Client: What surface does my nanobody cover on its target, a reverse transcriptase zinc-binding domain-containing protein from Paniceae?

Consultant: A mostly helical face, rich in aromatic and aliphatic side chains, with loops at its edges. All structures and binding changes here are computed, and none is confirmed by measurement.

Client: The target, possibly one domain of the protein, is: METVHHLLAECRFTKQIWKHVALWLTQERLHPEQWQHSITTLEWWTNITSTTGISRKATRSLTLLIMWEIWNERNSRIFHHQGSSAPSLMAKIKSSANLWIAAGAKSLAGLLARV

My starting binder is: QVQLAESGGGLVQPGGSLRLSCSASGGISDVFIQGWYRQAPGKQRELVASIAELFKDVTNYADSVKGRFTISRDNVEKRVYLEMNNLKPEDTAVYYCNAATFKADYWGQGTQVTVSS

Modelled complex:
């Protein structure tokens, strides 16, 4: 069985998603090329979300949403034989984030605000 | 160490209801996603429902159970439930609870649900 760490951080498709996310949020620590070596999912997640100058809580909340969507995508591929392209999954992630903002996720709204 | 235990399975007539419960011993922290899976004899295990505490509780359901099954959590009792209504013979399977944590996945031993007239 594939480990949670491998699914979320080491898989080629998943790294494509994190590249898109890093570009979307202009946060270099989220880009796989910037990741420090880690053994556990907790170590990895803590490292990529330990940024300064940006709300840590909002960044961690958004990365959990991304991990939820990646996990569901993996289940869809394994158990229902249906997979999405990286751009399609990114669109779903952005749509889900907007729904959370509409439902009152104020920290997330602040993170995604453009000036 | 986390150990998961399911309860609430059994034999029920078509159209009936069951409520499955999953408890964890040893205290779970850093749980990311919890879910219910099922496996009928000779078939591949499939996801039935999943739940996560993100900004708010989010849920996902297999198309075959939408509108009939509800996953929920009780943070005080540290339990996850699957409320199953309008049960059909094709829902017959062993049901497993799962907790995906930042360390590892944990699985229960399973509880049999049989829907038969």
């Amino acid at each position: 069985m594939e480990t949670v760490h491998h699914l979320l951080a080491e898989c080629r498709f998943t790294k494509q998603i994190w590249k898109h996310v890093a570009l979307w949020l202009t946060q270099e620590r989220l880009h796989p090329e910037q990741w420090q070596h880690s053994i556990t999912t907790l170590e990895w997640w803590t490292n990529i979300t330990s940024t300064t100058g940006i709300s840590r809580k909002a960044t961690r909340s958004l990365t959990l949403l991304i991990m939820w969507e990646i996990w569901n995508e993996r289940n869809s591929r394994i158990f229902h034989h249906q997979g999405s392209s990286a751009p399609s999954l990114m669109a779903k992630i952005k749509s889900s984030a907007n729904l959370w903002i509409a439902a009152g996720a104020k920290s997330l709204a602040g993170l995604l605000a453009r000036v | 160490q986390v150990q998961l235990a399911e309860s609430g399975g059994g034999l029920v007539q078509p159209g009936g209801s069951l409520r499955l419960s999953c408890s964890a011993s040893g205290g779970i922290s850093d749980v990311f996603i919890q879910g219910w899976y099922r496996q009928a004899p000779g078939k591949q295990r499939e996801l039935v429902a999943s739940i996560a505490e993100l900004f708010k509780d989010v849920t996902n359901y297999a198309d075959s159970v939408k509108g009939r099954f509800t996953i929920s959590r009780d943070n005080v009792e540290k339990r996850v439930y699957l409320e199953m209504n309008n049960l059909k013979p094709e829902d017959t399977a062993v049901y497993y609870c799962n907790a995906a944590t930042f360390k590892a996945d944990y699985w229960g031993q399973g509880t049999q649900v049989t829907v038969s007239s």

Consultant: We number each chain sequentially, without an antibody scheme. Mutations are always in the binder, and each mutant is built on and compared with the best design so far.

Client: In CDR2, Ser50 rests on target Trp68, which Ile51 only grazes. Does S50A+I51L at least match the start?

Consultant: No, it is predicted to fall short. No reliable pose emerges, so neither mutation can be singled out.

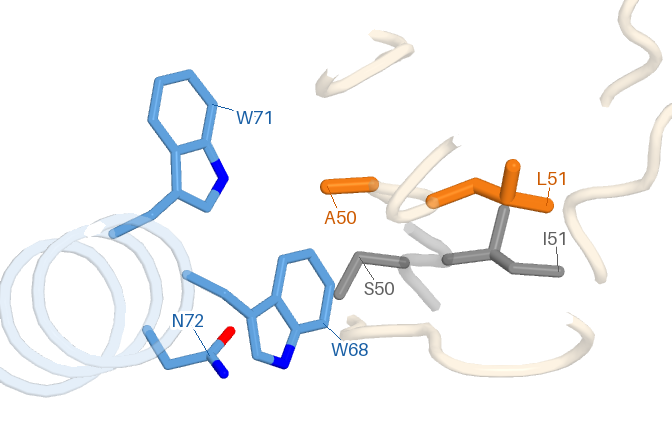
S50A+I51L near target Trp68, Trp71 and Asn72, with old side chains gray, new ones orange and target residues blue. Dashes in these pictures mark polar contacts in a single prediction; a bond that most other predictions lack is treated as absent in the text.

Client: Gln34 in CDR1 has no consistent target contact. Does Q34M reduce affinity?

Consultant: Yes, predicted affinity drops, and the pose is uncertain. The contacts don't explain why.

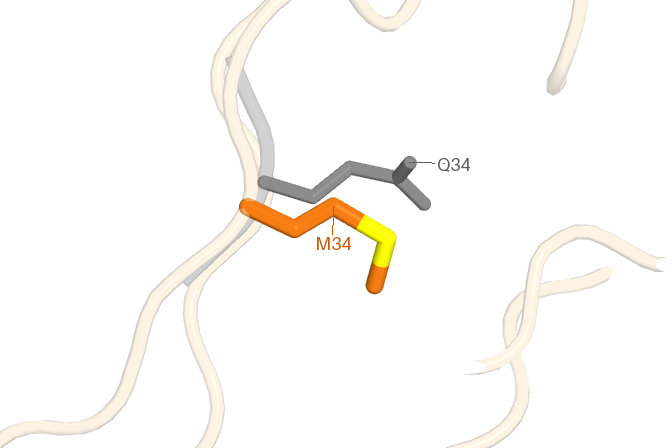
Q34M, with no target residue close enough to draw.

Client: Phe32 in CDR1 lies against target Leu64, Met67 and Trp68. What would you anticipate from F32Y+S50N, which also replaces the serine on Trp68?

Consultant: A large predicted decline, with no dependable pose. A hydroxyl may suit that greasy patch poorly, but Asn50 could equally be responsible.

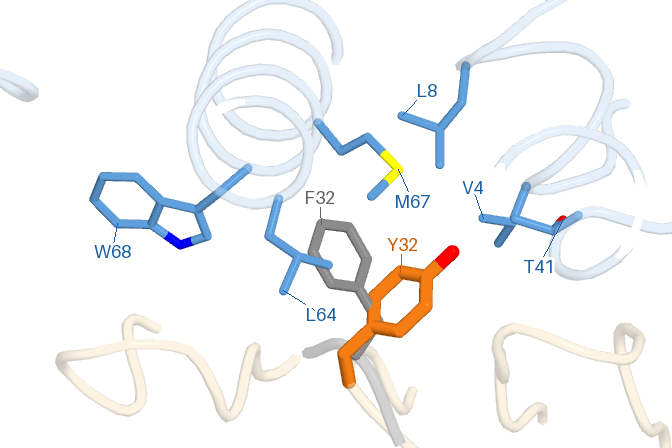
F32Y near target Leu64, Met67 and Trp68.

Client: Asp105 in CDR3 just brushes target Val4. What is the impact of D105E?

Consultant: Predicted binding strengthens, so we keep it. Glu105 meets target Trp71 and forms a salt bridge with Arg74. The extra methylene probably brings the charge within reach.

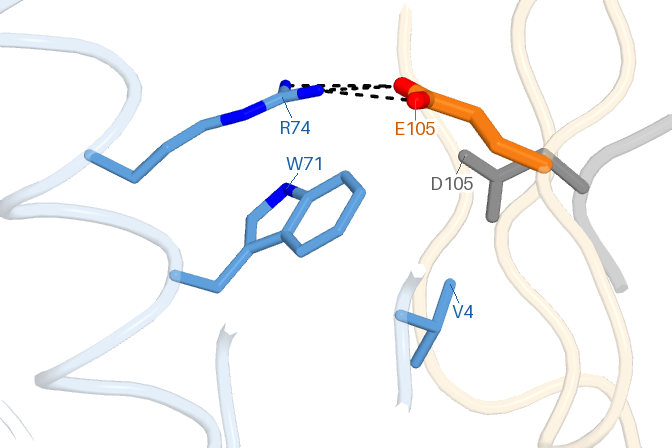
D105E near target Val4, Trp71 and Arg74.

Client: Phe102 in CDR3 hydrogen-bonds through its backbone to target Thr41 and contacts Thr41, Leu42, Trp45 and Met67. What's the verdict on F102L?

Consultant: No real predicted change, so Phe102 stays. Leucine loses Met67 but keeps the other contacts and pairs backbone to backbone with target Thr41 and Leu42, which may compensate.

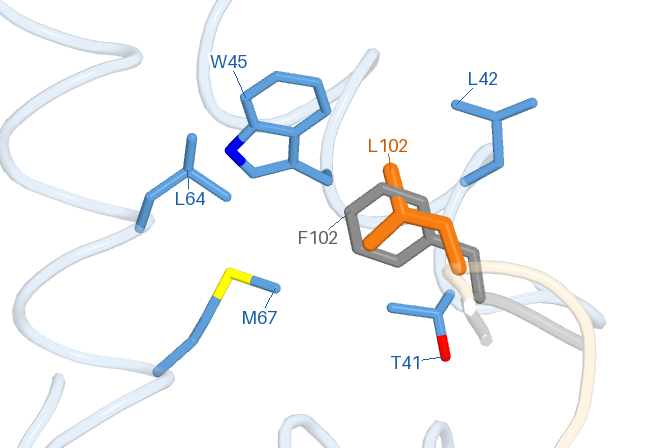
F102L near target Thr41, Leu42, Trp45 and Met67.

Client: Leu54 in CDR2 touches target Leu64, Trp68 and Trp100. Does L54Y+F102L, which also replaces the ring by Trp45, hold up against the best design so far?

Consultant: No, it falls far short in the prediction and lacks a trustworthy pose. F102L alone is neutral, so Tyr54 seems to fit badly among these particular neighbors.

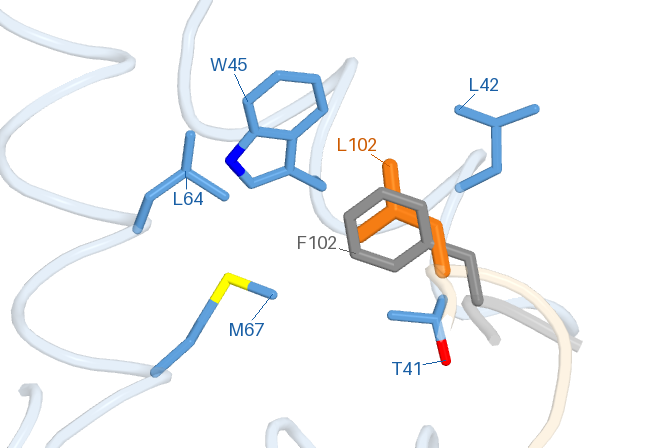
F102L, from the L54Y+F102L mutant, near target Thr41, Leu42 and Trp45.

Client: Lys56 in CDR2 skims target Ala103, and Asn98 in CDR3 skims Trp71. Does K56E+N98G weaken binding?

Consultant: Yes, predicted binding weakens sharply, leaving no convincing pose. Such faint contacts don't explain it, though the charge reversal or a floppier CDR3 might.

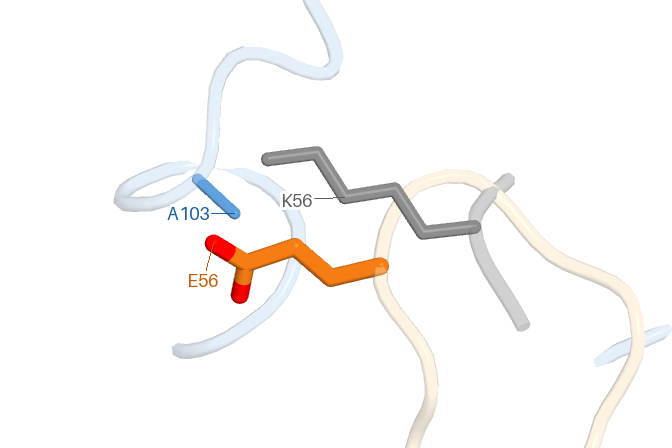
K56E near target Ala103.

Client: Ala52 sits on target Trp68, and Leu54 on Leu64, Trp68 and Trp100. What would you expect from A52L+L54Y?

Consultant: A predicted improvement, and both carry forward. Leu52 spans target Trp68 and Trp100, while Tyr54 lies against Arg60 and Leu64. Leu52 plausibly takes over the tryptophan contacts, freeing the tyrosine to settle elsewhere. Binder Phe102 also gains a backbone bond to target Leu42.

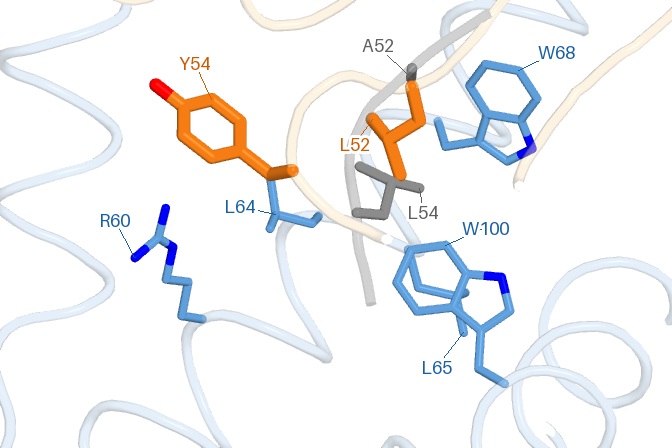
A52L+L54Y near target Arg60, Leu64, Trp68 and Trp100.

Client: Phe32 now leans on target Met67. How does F32H affect binding?

Consultant: Computed binding strength falls steeply. His32 touches target Leu64 and Met67, but binder Phe102 loses its hold on target Leu42. A polar ring probably suits this hydrophobic patch badly.

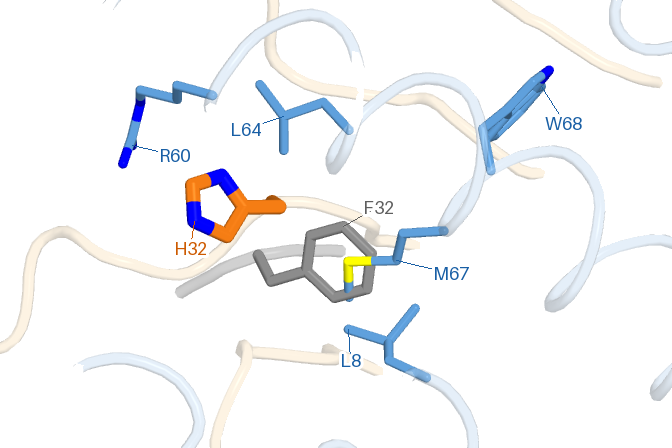
F32H near target Leu64, Met67 and Trp68.

Client: In CDR2, Phe55 covers target Trp100, Ala103 and Ala105, and Val58 touches Trp68 and Trp100. Your verdict on F55L+V58P?

Consultant: Unfavorable, with weaker predicted binding. Pro58 keeps both tryptophans, whereas Leu55 reaches only target Gly104 and Ala105. The lost ring is the likelier cause, though it isn't tested alone.

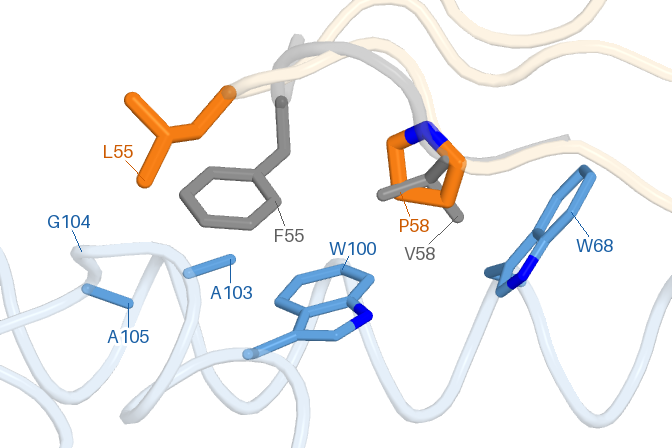
F55L+V58P near target Trp68, Trp100, Ala103, Gly104 and Ala105.

Client: Ile51 still only grazes target Trp68. Does I51L alone clear the bar?

Consultant: No, it is predicted to bind less well. Leu51 is just as peripheral, but binder Phe55 loses target Ala103, so isoleucine may help shape CDR2.

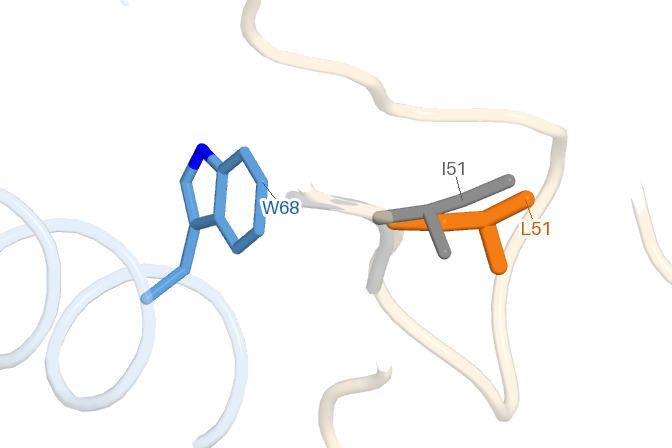
I51L near target Trp68.

Client: Glu105 touches target Trp71 and pairs with Arg74. Does E105D lower affinity?

Consultant: Yes, modelled affinity drops greatly. Asp105 keeps Trp71 but loses the salt bridge, and binder Phe102 loses its backbone bond to target Leu42. The same charge on a shorter arm apparently isn't enough.

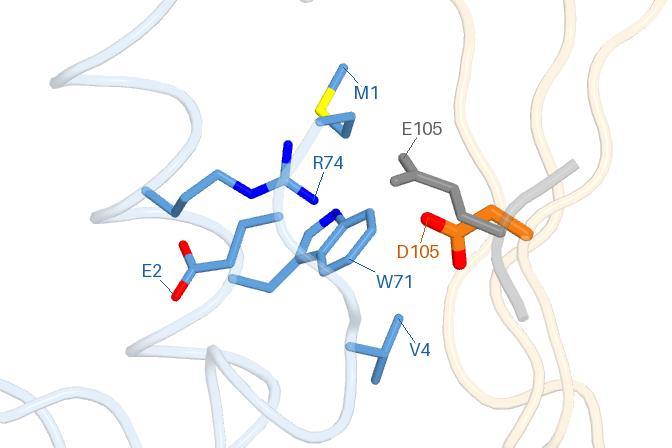
E105D near target Trp71 and Arg74.

Client: Val58 contacts target Trp68 and Trp100, and Phe102 contacts Thr41, Leu42, Trp45 and Met67. What do you anticipate for V58P+F102L?

Consultant: A predicted gain, so we adopt both. Pro58 holds the same tryptophans, and Leu102 retains the backbone bonds while giving up Met67. Contacts alone don't explain the gain, but proline may stiffen CDR2.

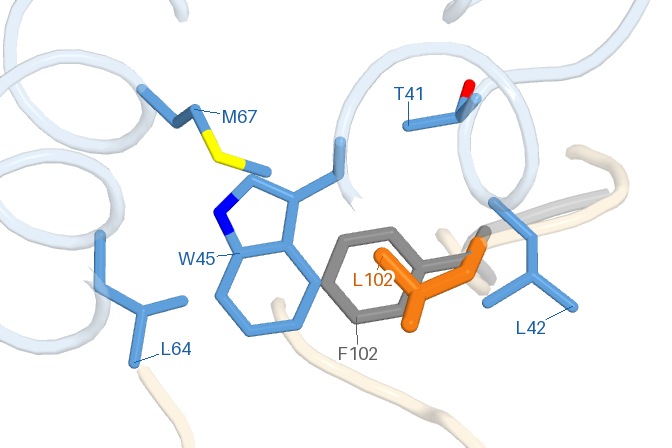
F102L near target Thr41, Leu42, Trp45 and Met67.

Client: Ile33 in CDR1 lies on target Trp68 and Trp71. What does I33V do?

Consultant: Predicted binding increases, and valine stays. It keeps both tryptophans, and binder Phe32 now reaches them too, though Phe32 loses target Val4 and Glu105 loses Trp71. Removing one carbon may make room for the neighboring ring.

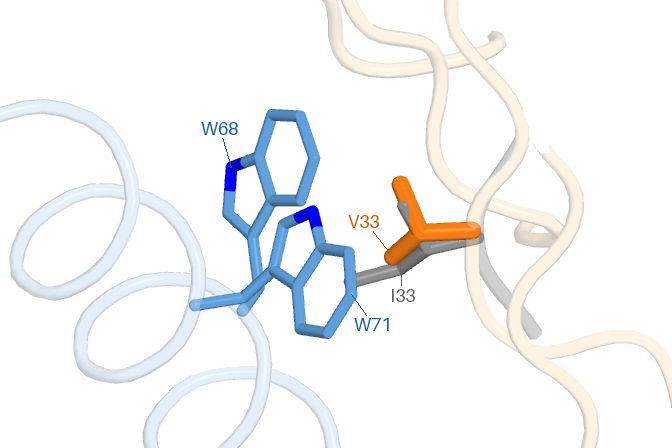
I33V near target Trp68 and Trp71.

Client: Pro58 rests against target Trp68 and Trp100. What's the verdict on P58G?

Consultant: Strongly unfavorable in the prediction. Gly58 hardly reaches Trp68, and binder Tyr54 loses target Trp100 and a hydrogen bond to Ser61. Glycine likely sacrifices both packing and rigidity.

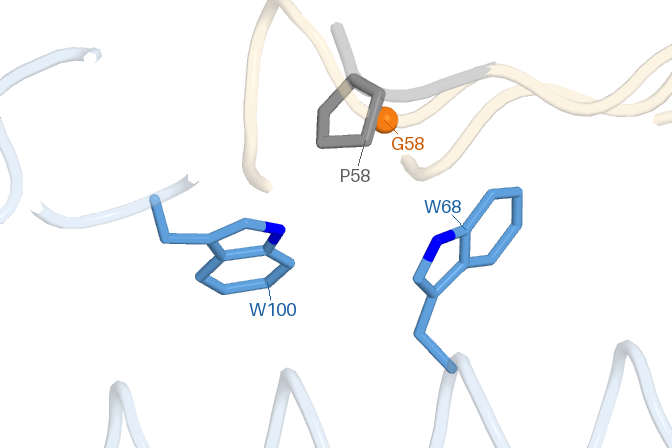
P58G near target Trp68 and Trp100.

Client: At that same spot on the tryptophans, does P58V equal the best design so far?

Consultant: No, predicted binding is weaker. Val58 touches both, yet binder Tyr54 again loses target Ser61 and Trp100. This isolates a benefit of proline, probably in positioning the loop.

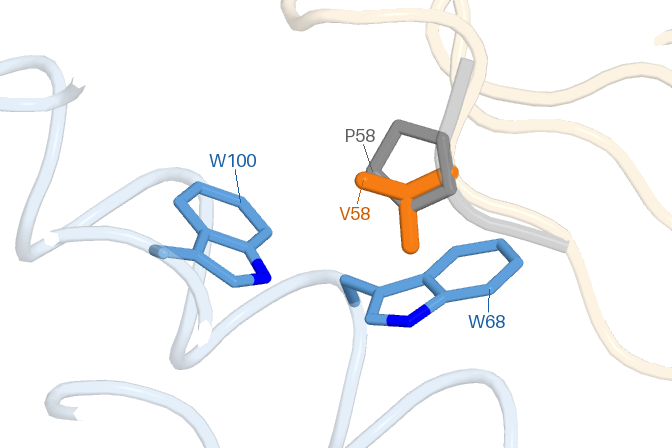
P58V near target Trp68 and Trp100.

Client: Leu52 contacts target Leu64, Trp68 and Trp100. Tyr54 contacts Leu64 and Trp100 and hydrogen-bonds to Ser61. Does L52I+Y54D cost affinity?

Consultant: Yes, a great deal of predicted affinity. Ile52 keeps its partners, but Asp54 retains only Leu64, and binder Phe32 loses target Trp68. A short, charged group in place of the ring is the likelier problem, though the mutations aren't separated.

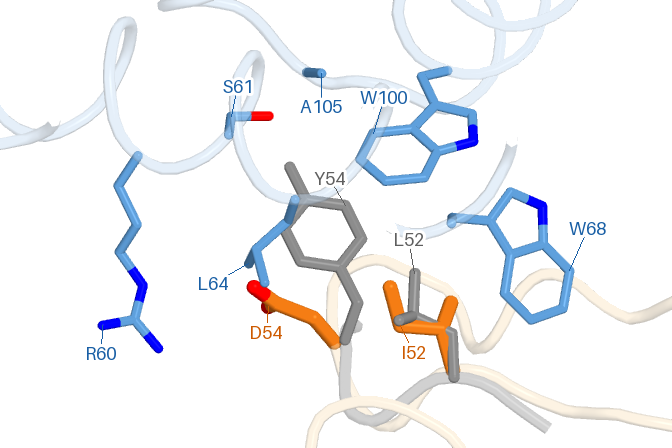
L52I+Y54D near target Ser61, Leu64, Trp68 and Trp100.

Client: Phe32 touches target Leu64, Met67, Trp68 and Trp71, and Pro58 touches Trp68 and Trp100. What would you expect of F32I+P58M?

Consultant: A steep predicted decline, without a credible pose. Both replacements are hydrophobic, so shape or loop rigidity may matter, but I can't divide the blame.

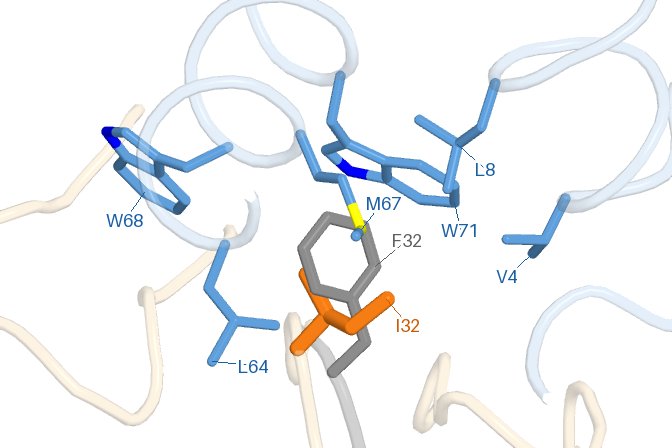
F32I near target Leu64, Met67, Trp68 and Trp71.

Client: Glu53 in CDR2 brushes target Leu64, and Phe55 covers Ala103, Gly104 and Ala105. What is the impact of E53L+F55H?

Consultant: Computed binding strength decreases sharply. Leu53 finds no lasting contact, and His55 trades the packing for a hydrogen bond to the backbone of target Ala103. Binder Phe32 also loses target Leu64 and Trp68. One polar bond may not repay the lost packing, though E53L could contribute.

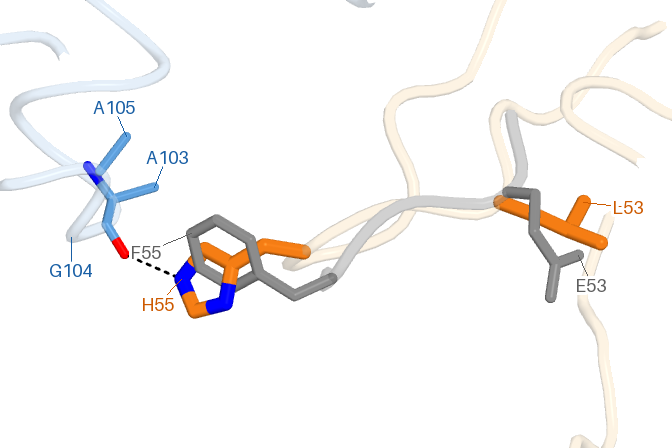
E53L+F55H near target Ala103, Gly104 and Ala105.

Client: Which design is best overall?

Consultant: The one carrying I33V+A52L+L54Y+V58P+F102L+D105E. It is predicted to bind far better than the start, with a confidently modelled interface: QVQLAESGGGLVQPGGSLRLSCSASGGISDVFVQGWYRQAPGKQRELVASILEYFKDPTNYADSVKGRFTISRDNVEKRVYLEMNNLKPEDTAVYYCNAATLKAEYWGQGTQVTVSS

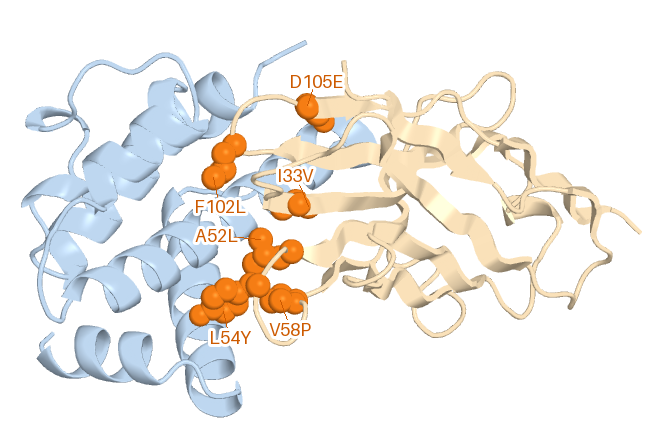
The final complex, with the target pale blue, the binder pale orange and side chains that differ from the start as orange spheres.

Client: So what does this target want from a binder?

Consultant: The predictions favor close hydrophobic packing around target Leu64, Met67, Trp68, Trp71 and Trp100. The binder supplies it with aromatic Phe32, compact Val33, Leu52 and rigid Pro58. Tyr54 bonds to target Ser61 but is favored only alongside Leu52, and Phe55 covers the loop beyond target Ala103.

In CDR3, binder position 102 accepts leucine or phenylalanine, with its backbone bonded to target Thr41 and Leu42, while 105 needs glutamate's reach to target Arg74. Binder framework residues Tyr37 and Leu47 add contacts around target Asn75, Phe79 and His80.

The predictions argue against histidine at binder position 32, glycine at 58 and aspartate at 105, and less certainly against aspartate at 54 or replacing Phe55. Even binder residues that hardly meet the target, such as Gln34 and Ile51, deserve caution, since changing them lowers predicted binding.